The surface that this nanobody covered on its target, a BrnT family toxin from Sphingomonas, was built from several strands, one side of a helix and the loops around them. It offered aromatic and aliphatic side chains, exposed backbone and a scattering of acidic groups.

The target sequence was: MEIEFDPAKRLLTLTDRRLDFLDAPRLFESRSLTVVDDRIDYGEERFVSYGFIDAIAIALVWTDREGVMRIISMRKMHIEEIQYVGLD

The starting nanobody was: QVQLVESGGGLVQAGGSLRLSCAASGSISRVIPMGWYRQAPGKQREVVATSANDGSTYYADSVKGRFTISRDNDKNTVDLQMNNLKPEDTADYYCRAIILLRSGKLDAYWGQGTQVTVSS

All structures and binding outcomes here were computed predictions of the interface, and none was measured in an experiment. Residues are numbered sequentially along each chain, not by an antibody scheme.

In the starting model, the binder's CDR1 lay against target Phe28, Thr34, Phe47 and Trp62. CDR2 followed the target strand from Leu33 to Val36, while CDR3 reached target Met1, Phe28, Trp62 and Asp64. Each round made one mutation in the best design so far, which at first was the starting nanobody.

The first round changed binder Arg96 to Leu in CDR3, and the predicted interaction lost a great deal of strength against the starting design. Arginine had formed a salt bridge with target Asp64. Leucine has no charge to offer that carboxylate, a likely reason why the variant could not be placed on the target with confidence.

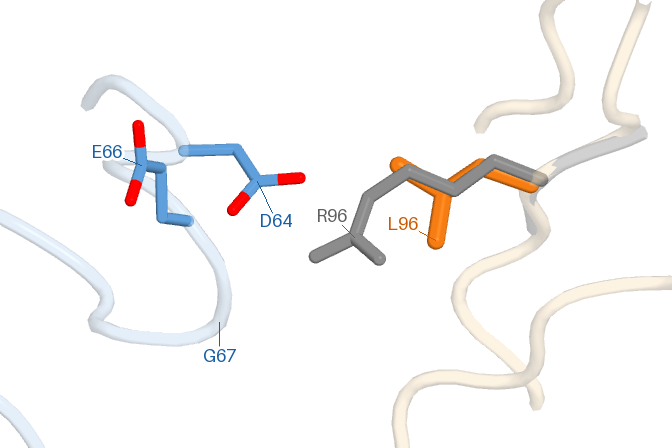
Binder Arg96 (gray) to Leu (orange) is shown with target Asp64, Glu66 and Gly67 (blue), the variant laid onto the earlier design's pose. In every panel, a dashed line is a polar contact in that particular model; the discussion ignores those that don't recur across predictions.

When binder Asp54 was changed to Tyr in CDR2, predicted affinity was neither gained nor lost. Aspartate had rested against target Leu33 and Val35, whereas tyrosine found no lasting partner. The binder also shifted, losing hydrogen bonds from its Tyr37 to target Glu45 and from its Asn53 to the backbone of target Thr34. The contacts did not explain why these losses cost so little. Asp54 stayed.

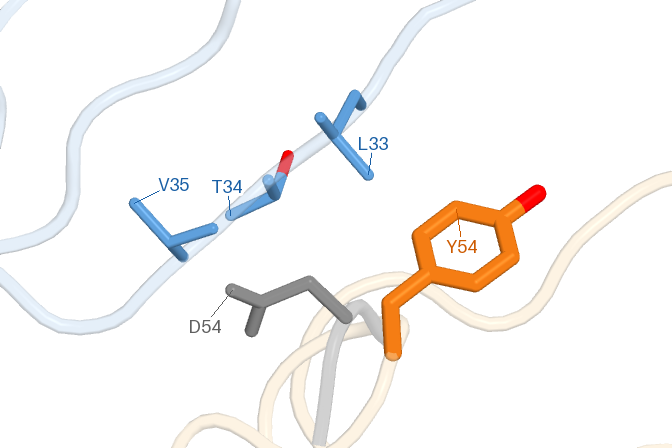
Binder Asp54 to Tyr is shown beside target Leu33, Thr34 and Val35.

The modelled complex suggested that binder Ser56 to Lys, in the same loop, loosened binding. Serine had sat against target Val36 and hydrogen-bonded to its backbone. With lysine there was no reliable pose, perhaps because a long, charged side chain cannot stand in for a short hydroxyl so close to a strand.

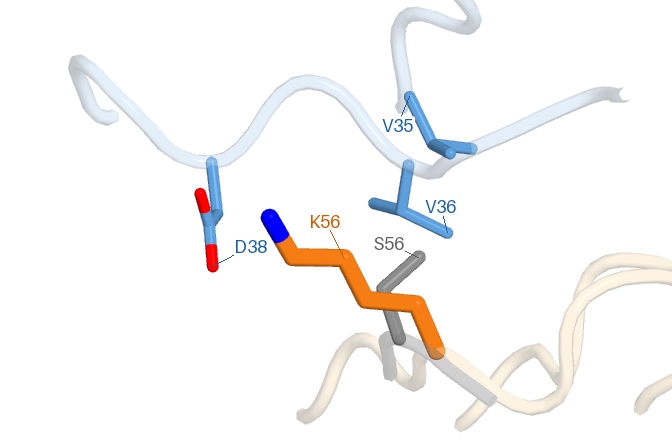
Binder Ser56 to Lys is shown near target Val35, Val36 and Asp38.

According to the model, binder Leu100 to Val in CDR3 probably left recognition of the target intact. Both side chains only grazed target Phe28, so shortening the residue apparently gave up little. A hydrogen bond appeared between binder Arg30 and target Ser32, but with no overall gain the mutation was not kept.

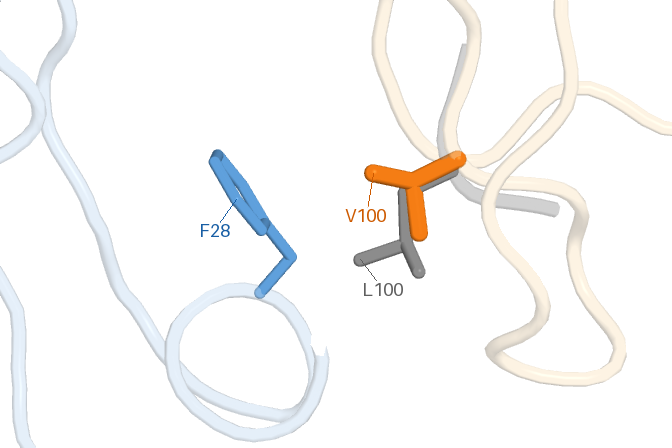
Binder Leu100 to Val is shown with target Phe28.

Changing binder Ser56 to Ile made the nanobody less potent in predicted binding. Isoleucine has no hydroxyl for the backbone of target Val36, and the variant's placement became uncertain. Since a charged and a hydrophobic replacement had both done harm, serine's small size, its hydrogen bond or both seemed to matter.

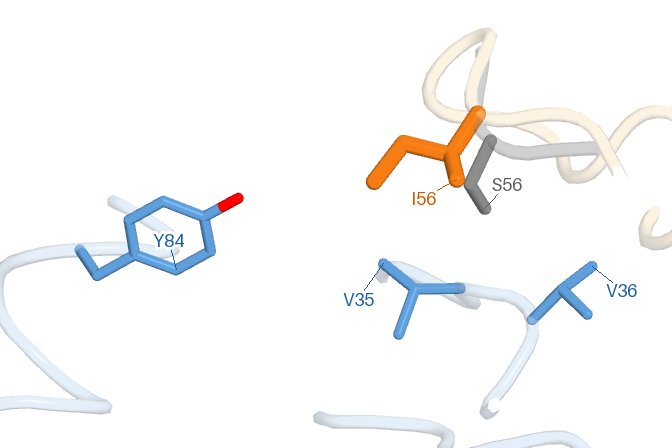
Binder Ser56 to Ile is shown near target Val35, Val36 and Tyr84.

For binder Tyr58 to Gly in CDR2, binding was expected to be on par with the best design so far. The ring had leaned on target Val36 and Glu45, while glycine made only glancing contact with those residues and target Ile40. The ring's packing apparently added little net benefit, a reminder that a visible contact need not be an important one. Tyr58 was retained.

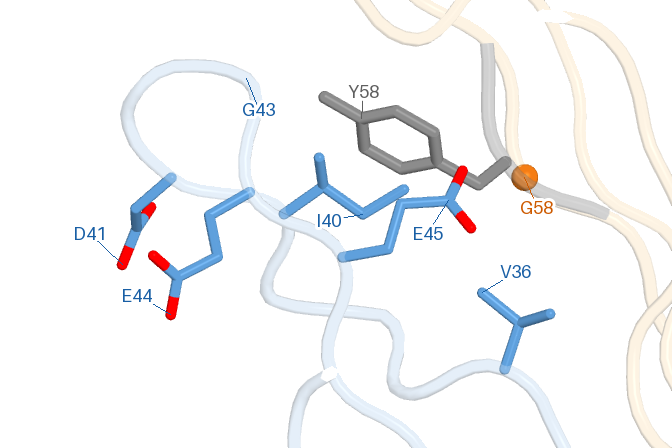
Binder Tyr58 to Gly is shown with target residues including Val36, Ile40 and Glu45.

With binder Asp54 changed to Ser, the modelled interaction gained strength over the best design so far. Serine kept the contacts with target Leu33 and Val35 and hydrogen-bonded to the backbone of target Thr34 through both its own backbone and its side chain. Nearby, binder Ser56 settled against target Val35. A small, neutral hydroxyl plausibly suited this strand better than a carboxylate or the bulky tyrosine tried earlier. Ser54 was carried forward.

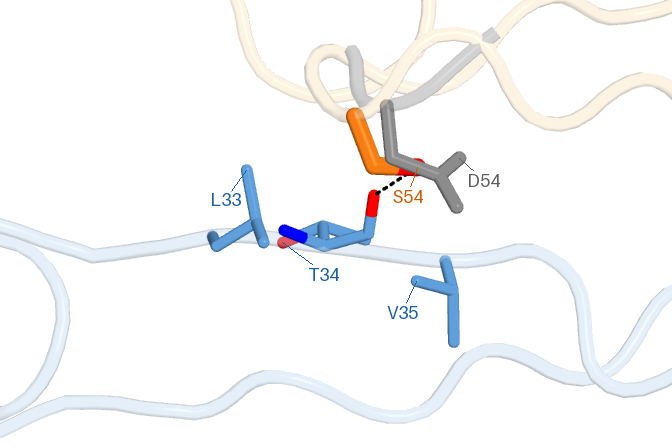
Binder Asp54 to Ser is shown beside target Leu33, Thr34 and Val35.

As a result of mutating the neighbouring binder Asn53 to Val, much predicted affinity was lost. Asparagine had hydrogen-bonded to the backbone of target Thr34, and the valine variant had no trustworthy pose. Valine's side chain cannot make that bond, and its branching may also have strained the loop.

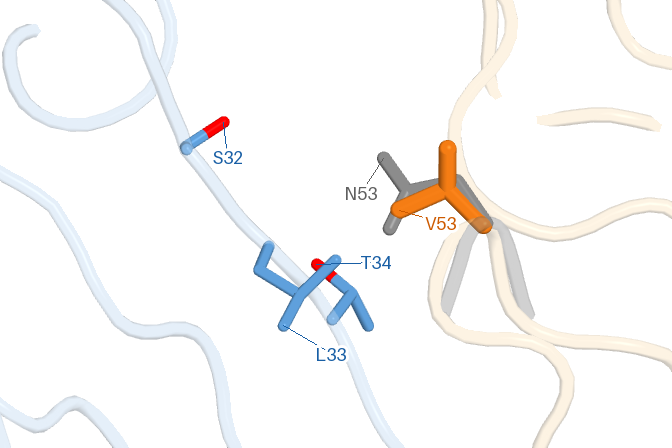
Binder Asn53 to Val is overlaid on the earlier design's pose, with target Ser32, Leu33 and Thr34.

The model suggested that binder Leu106 to Phe in CDR3 greatly loosened binding. Leucine had touched target Met1 and Phe28 and shared a backbone hydrogen bond with Met1. Phenylalanine preserved all of this and also reached target Met69, so the contacts did not account for the loss. The rigid ring may have fitted poorly, but that remained a guess.

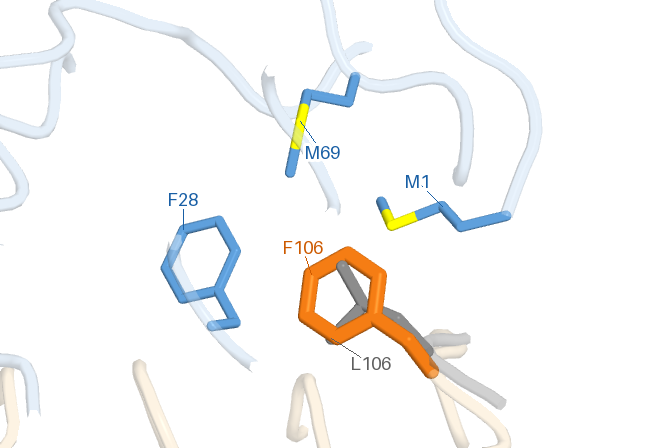
Binder Leu106 to Phe is shown among target Met1, Phe28 and Met69.

Binder Arg96 to Val, per the model, probably impaired recognition severely. The side chain that had paired with target Asp64 was gone, and no convincing pose emerged. Like leucine, valine is nonpolar, and it has even less reach.

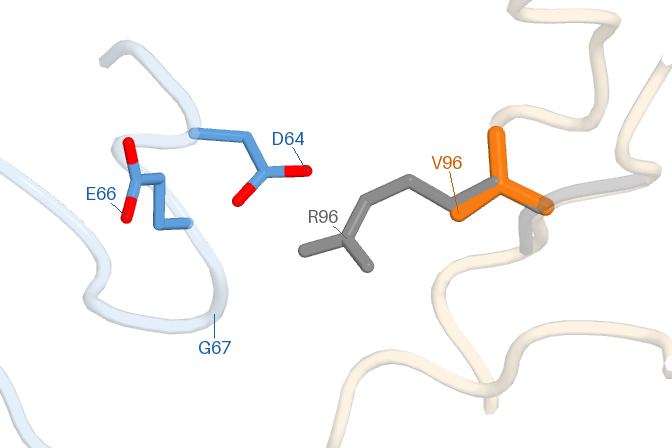
Binder Arg96 to Val is overlaid on the earlier design's pose, with target Asp64, Glu66 and Gly67.

Mutating binder Leu100 to Tyr rendered the nanobody more potent in predicted binding. Leucine had only brushed Phe28 and Glu29 on the target helix, whereas tyrosine packed against both. A longer, aromatic side chain probably filled a gap that neither leucine nor valine could close. Tyr100 joined Ser54 in the best design so far.

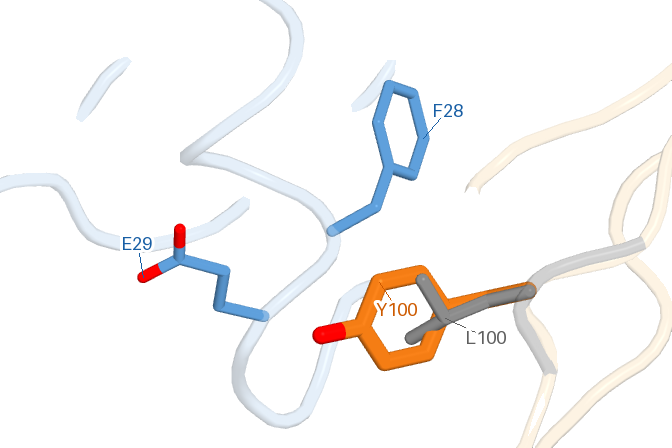
Binder Leu100 to Tyr is shown with target Phe28 and Glu29.

For binder Ile98 to Leu in CDR3, binding was expected to be weaker than that of the best design so far. Isoleucine had contacted target Met1, Trp62 and Asp64, and leucine kept only the first two. Binder Asp61 also came near target Asp41, bringing like charges together. Because the two side chains are isomers, the cost probably arose from shape, directly or through that repulsion.

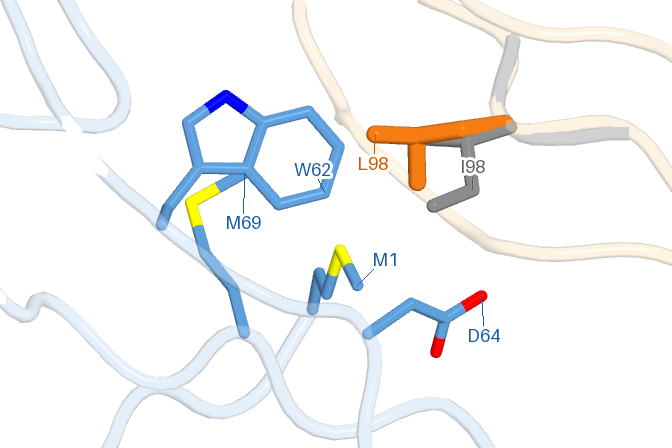
Binder Ile98 to Leu is shown among target Met1, Trp62, Asp64 and Met69.

The interaction made by the binder Arg96 to Lys variant lost much of its predicted strength. The salt bridge to target Asp64 gave way to an uncertain pose, even though lysine is also positive. Charge alone therefore seemed insufficient. Arginine reaches farther, and its flat guanidinium group can engage both oxygens of a carboxylate.

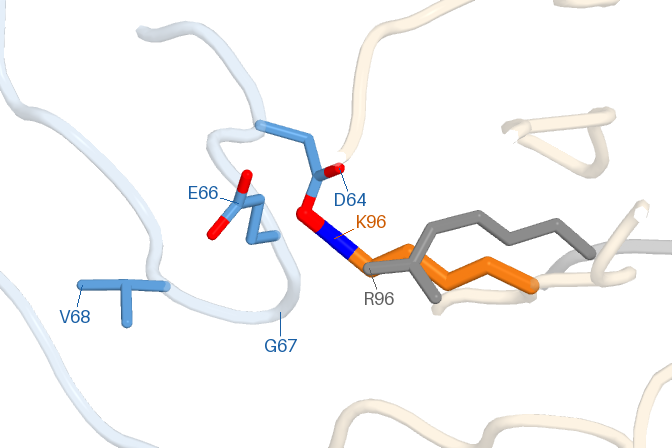
Binder Arg96 to Lys is shown near target Asp64, Glu66, Gly67 and Val68.

When binder Arg96 was changed to Tyr, computed affinity fell sharply. Tyrosine is long and can donate a hydrogen bond, yet the variant could not be docked reliably. A neutral ring was apparently no substitute for the ion pair with target Asp64.

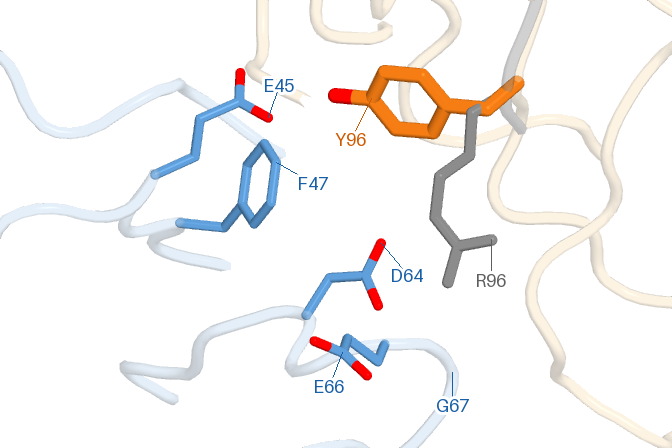
Binder Arg96 to Tyr is overlaid on the earlier design's pose, with target residues including Glu45, Phe47 and Asp64.

Modelling suggested that binder Ile98 to Asp loosened binding by a wide margin. Where isoleucine had nestled among target Met1, Trp62 and Asp64, aspartate yielded no dependable pose. It would have removed hydrophobic surface and set one negative charge beside another, which could explain why it cost more than leucine had.

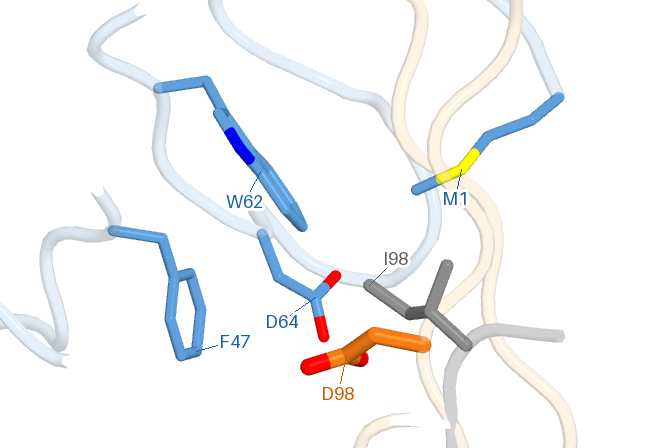
Binder Ile98 to Asp is overlaid on the earlier design's pose, with target Met1, Phe47, Trp62 and Asp64.

According to the model, binder Arg96 to Asn probably did serious harm to recognition. A short, neutral amide cannot reproduce the salt bridge with target Asp64, and the binder's position was again unresolved. Polarity without arginine's reach and charge did not appear to be enough.

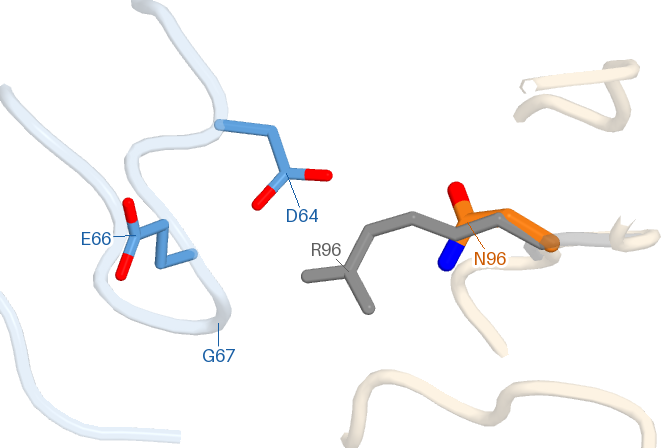
Binder Arg96 to Asn is overlaid on the earlier design's pose, with target Asp64, Glu66 and Gly67.

Binder Asn53 to His left the nanobody far less potent in predicted binding. In the best design so far, asparagine hydrogen-bonded to the backbone of target Ser32 and Thr34. Histidine merely skimmed target Leu33 and Thr34, and binder Val47 lost its contact with target Glu45. Taken with the valine result, this suggested that the site needed asparagine's particular geometry, since histidine can also form hydrogen bonds.

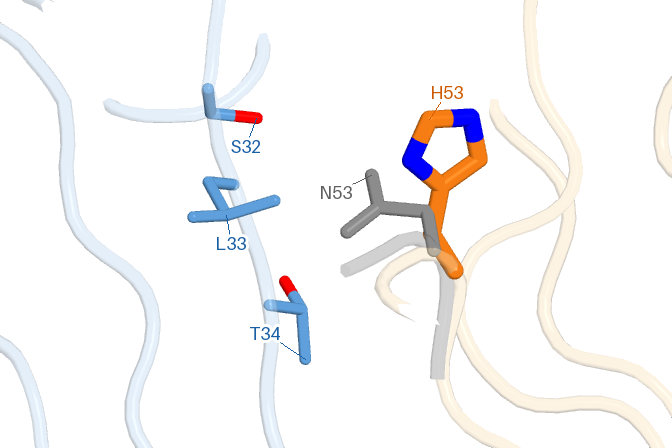
Binder Asn53 to His is shown beside target Ser32, Leu33 and Thr34.

For binder Arg30 to Ile in CDR1, binding was expected to be stronger than that of the best design so far. Arginine had hydrogen-bonded to the backbone of target Phe28 and Ser30 and rested on the latter, while isoleucine only lightly touched target Phe28 and Ser32. The contacts did not explain the gain, although holding a flexible, charged side chain in place may have cost more than its bonds repaid. Ile30 was kept.

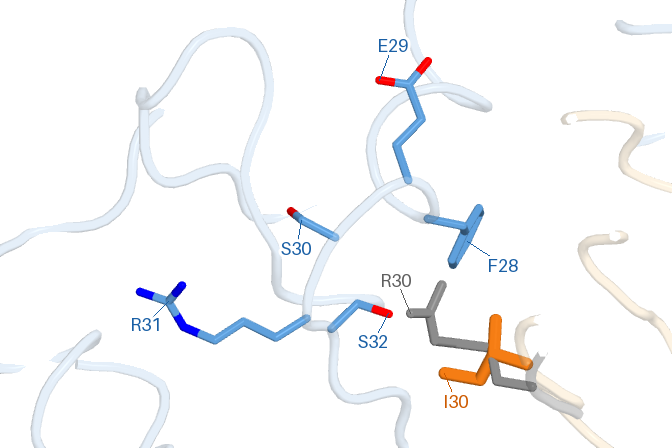
Binder Arg30 to Ile is shown along the target stretch from Phe28 to Ser32.

The best design overall combined Arg30 to Ile, Asp54 to Ser and Leu100 to Tyr. Its interface was modelled with confidence, and it was predicted to bind far better than the starting nanobody.

Its sequence was: QVQLVESGGGLVQAGGSLRLSCAASGSISIVIPMGWYRQAPGKQREVVATSANSGSTYYADSVKGRFTISRDNDKNTVDLQMNNLKPEDTADYYCRAIIYLRSGKLDAYWGQGTQVTVSS

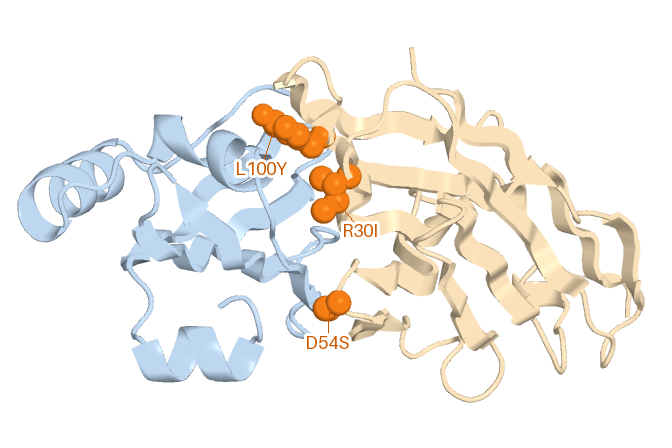
The whole final complex is shown with the target in pale blue, the binder in pale orange and the side chains that differ from the start as orange spheres.

In CDR3, the predictions favored arginine at binder position 96 to pair with target Asp64, and every replacement tried, even lysine, was far worse. They also favored isoleucine at 98 against target Met1, Trp62 and Asp64, tyrosine at 100 against target Phe28 and Glu29, and leucine at 106 against target Met1, Pro25, Phe28 and Met69. An acid at 98 and phenylalanine at 106 were strongly disfavored.

In CDR2, they favored small polar residues able to hydrogen-bond to the target's strand backbone, namely binder Asn53, Ser54 and Ser56, and argued against bulkier or nonpolar side chains at 53 and 56. Binder position 58 tolerated losing its ring, and position 30 did better with isoleucine than arginine. Binder Ile32 and Pro33 covered the target's aromatic residues, and binder Tyr37 and Thr50 hydrogen-bonded to target Glu45, but these four were never mutated, so their importance remained untested.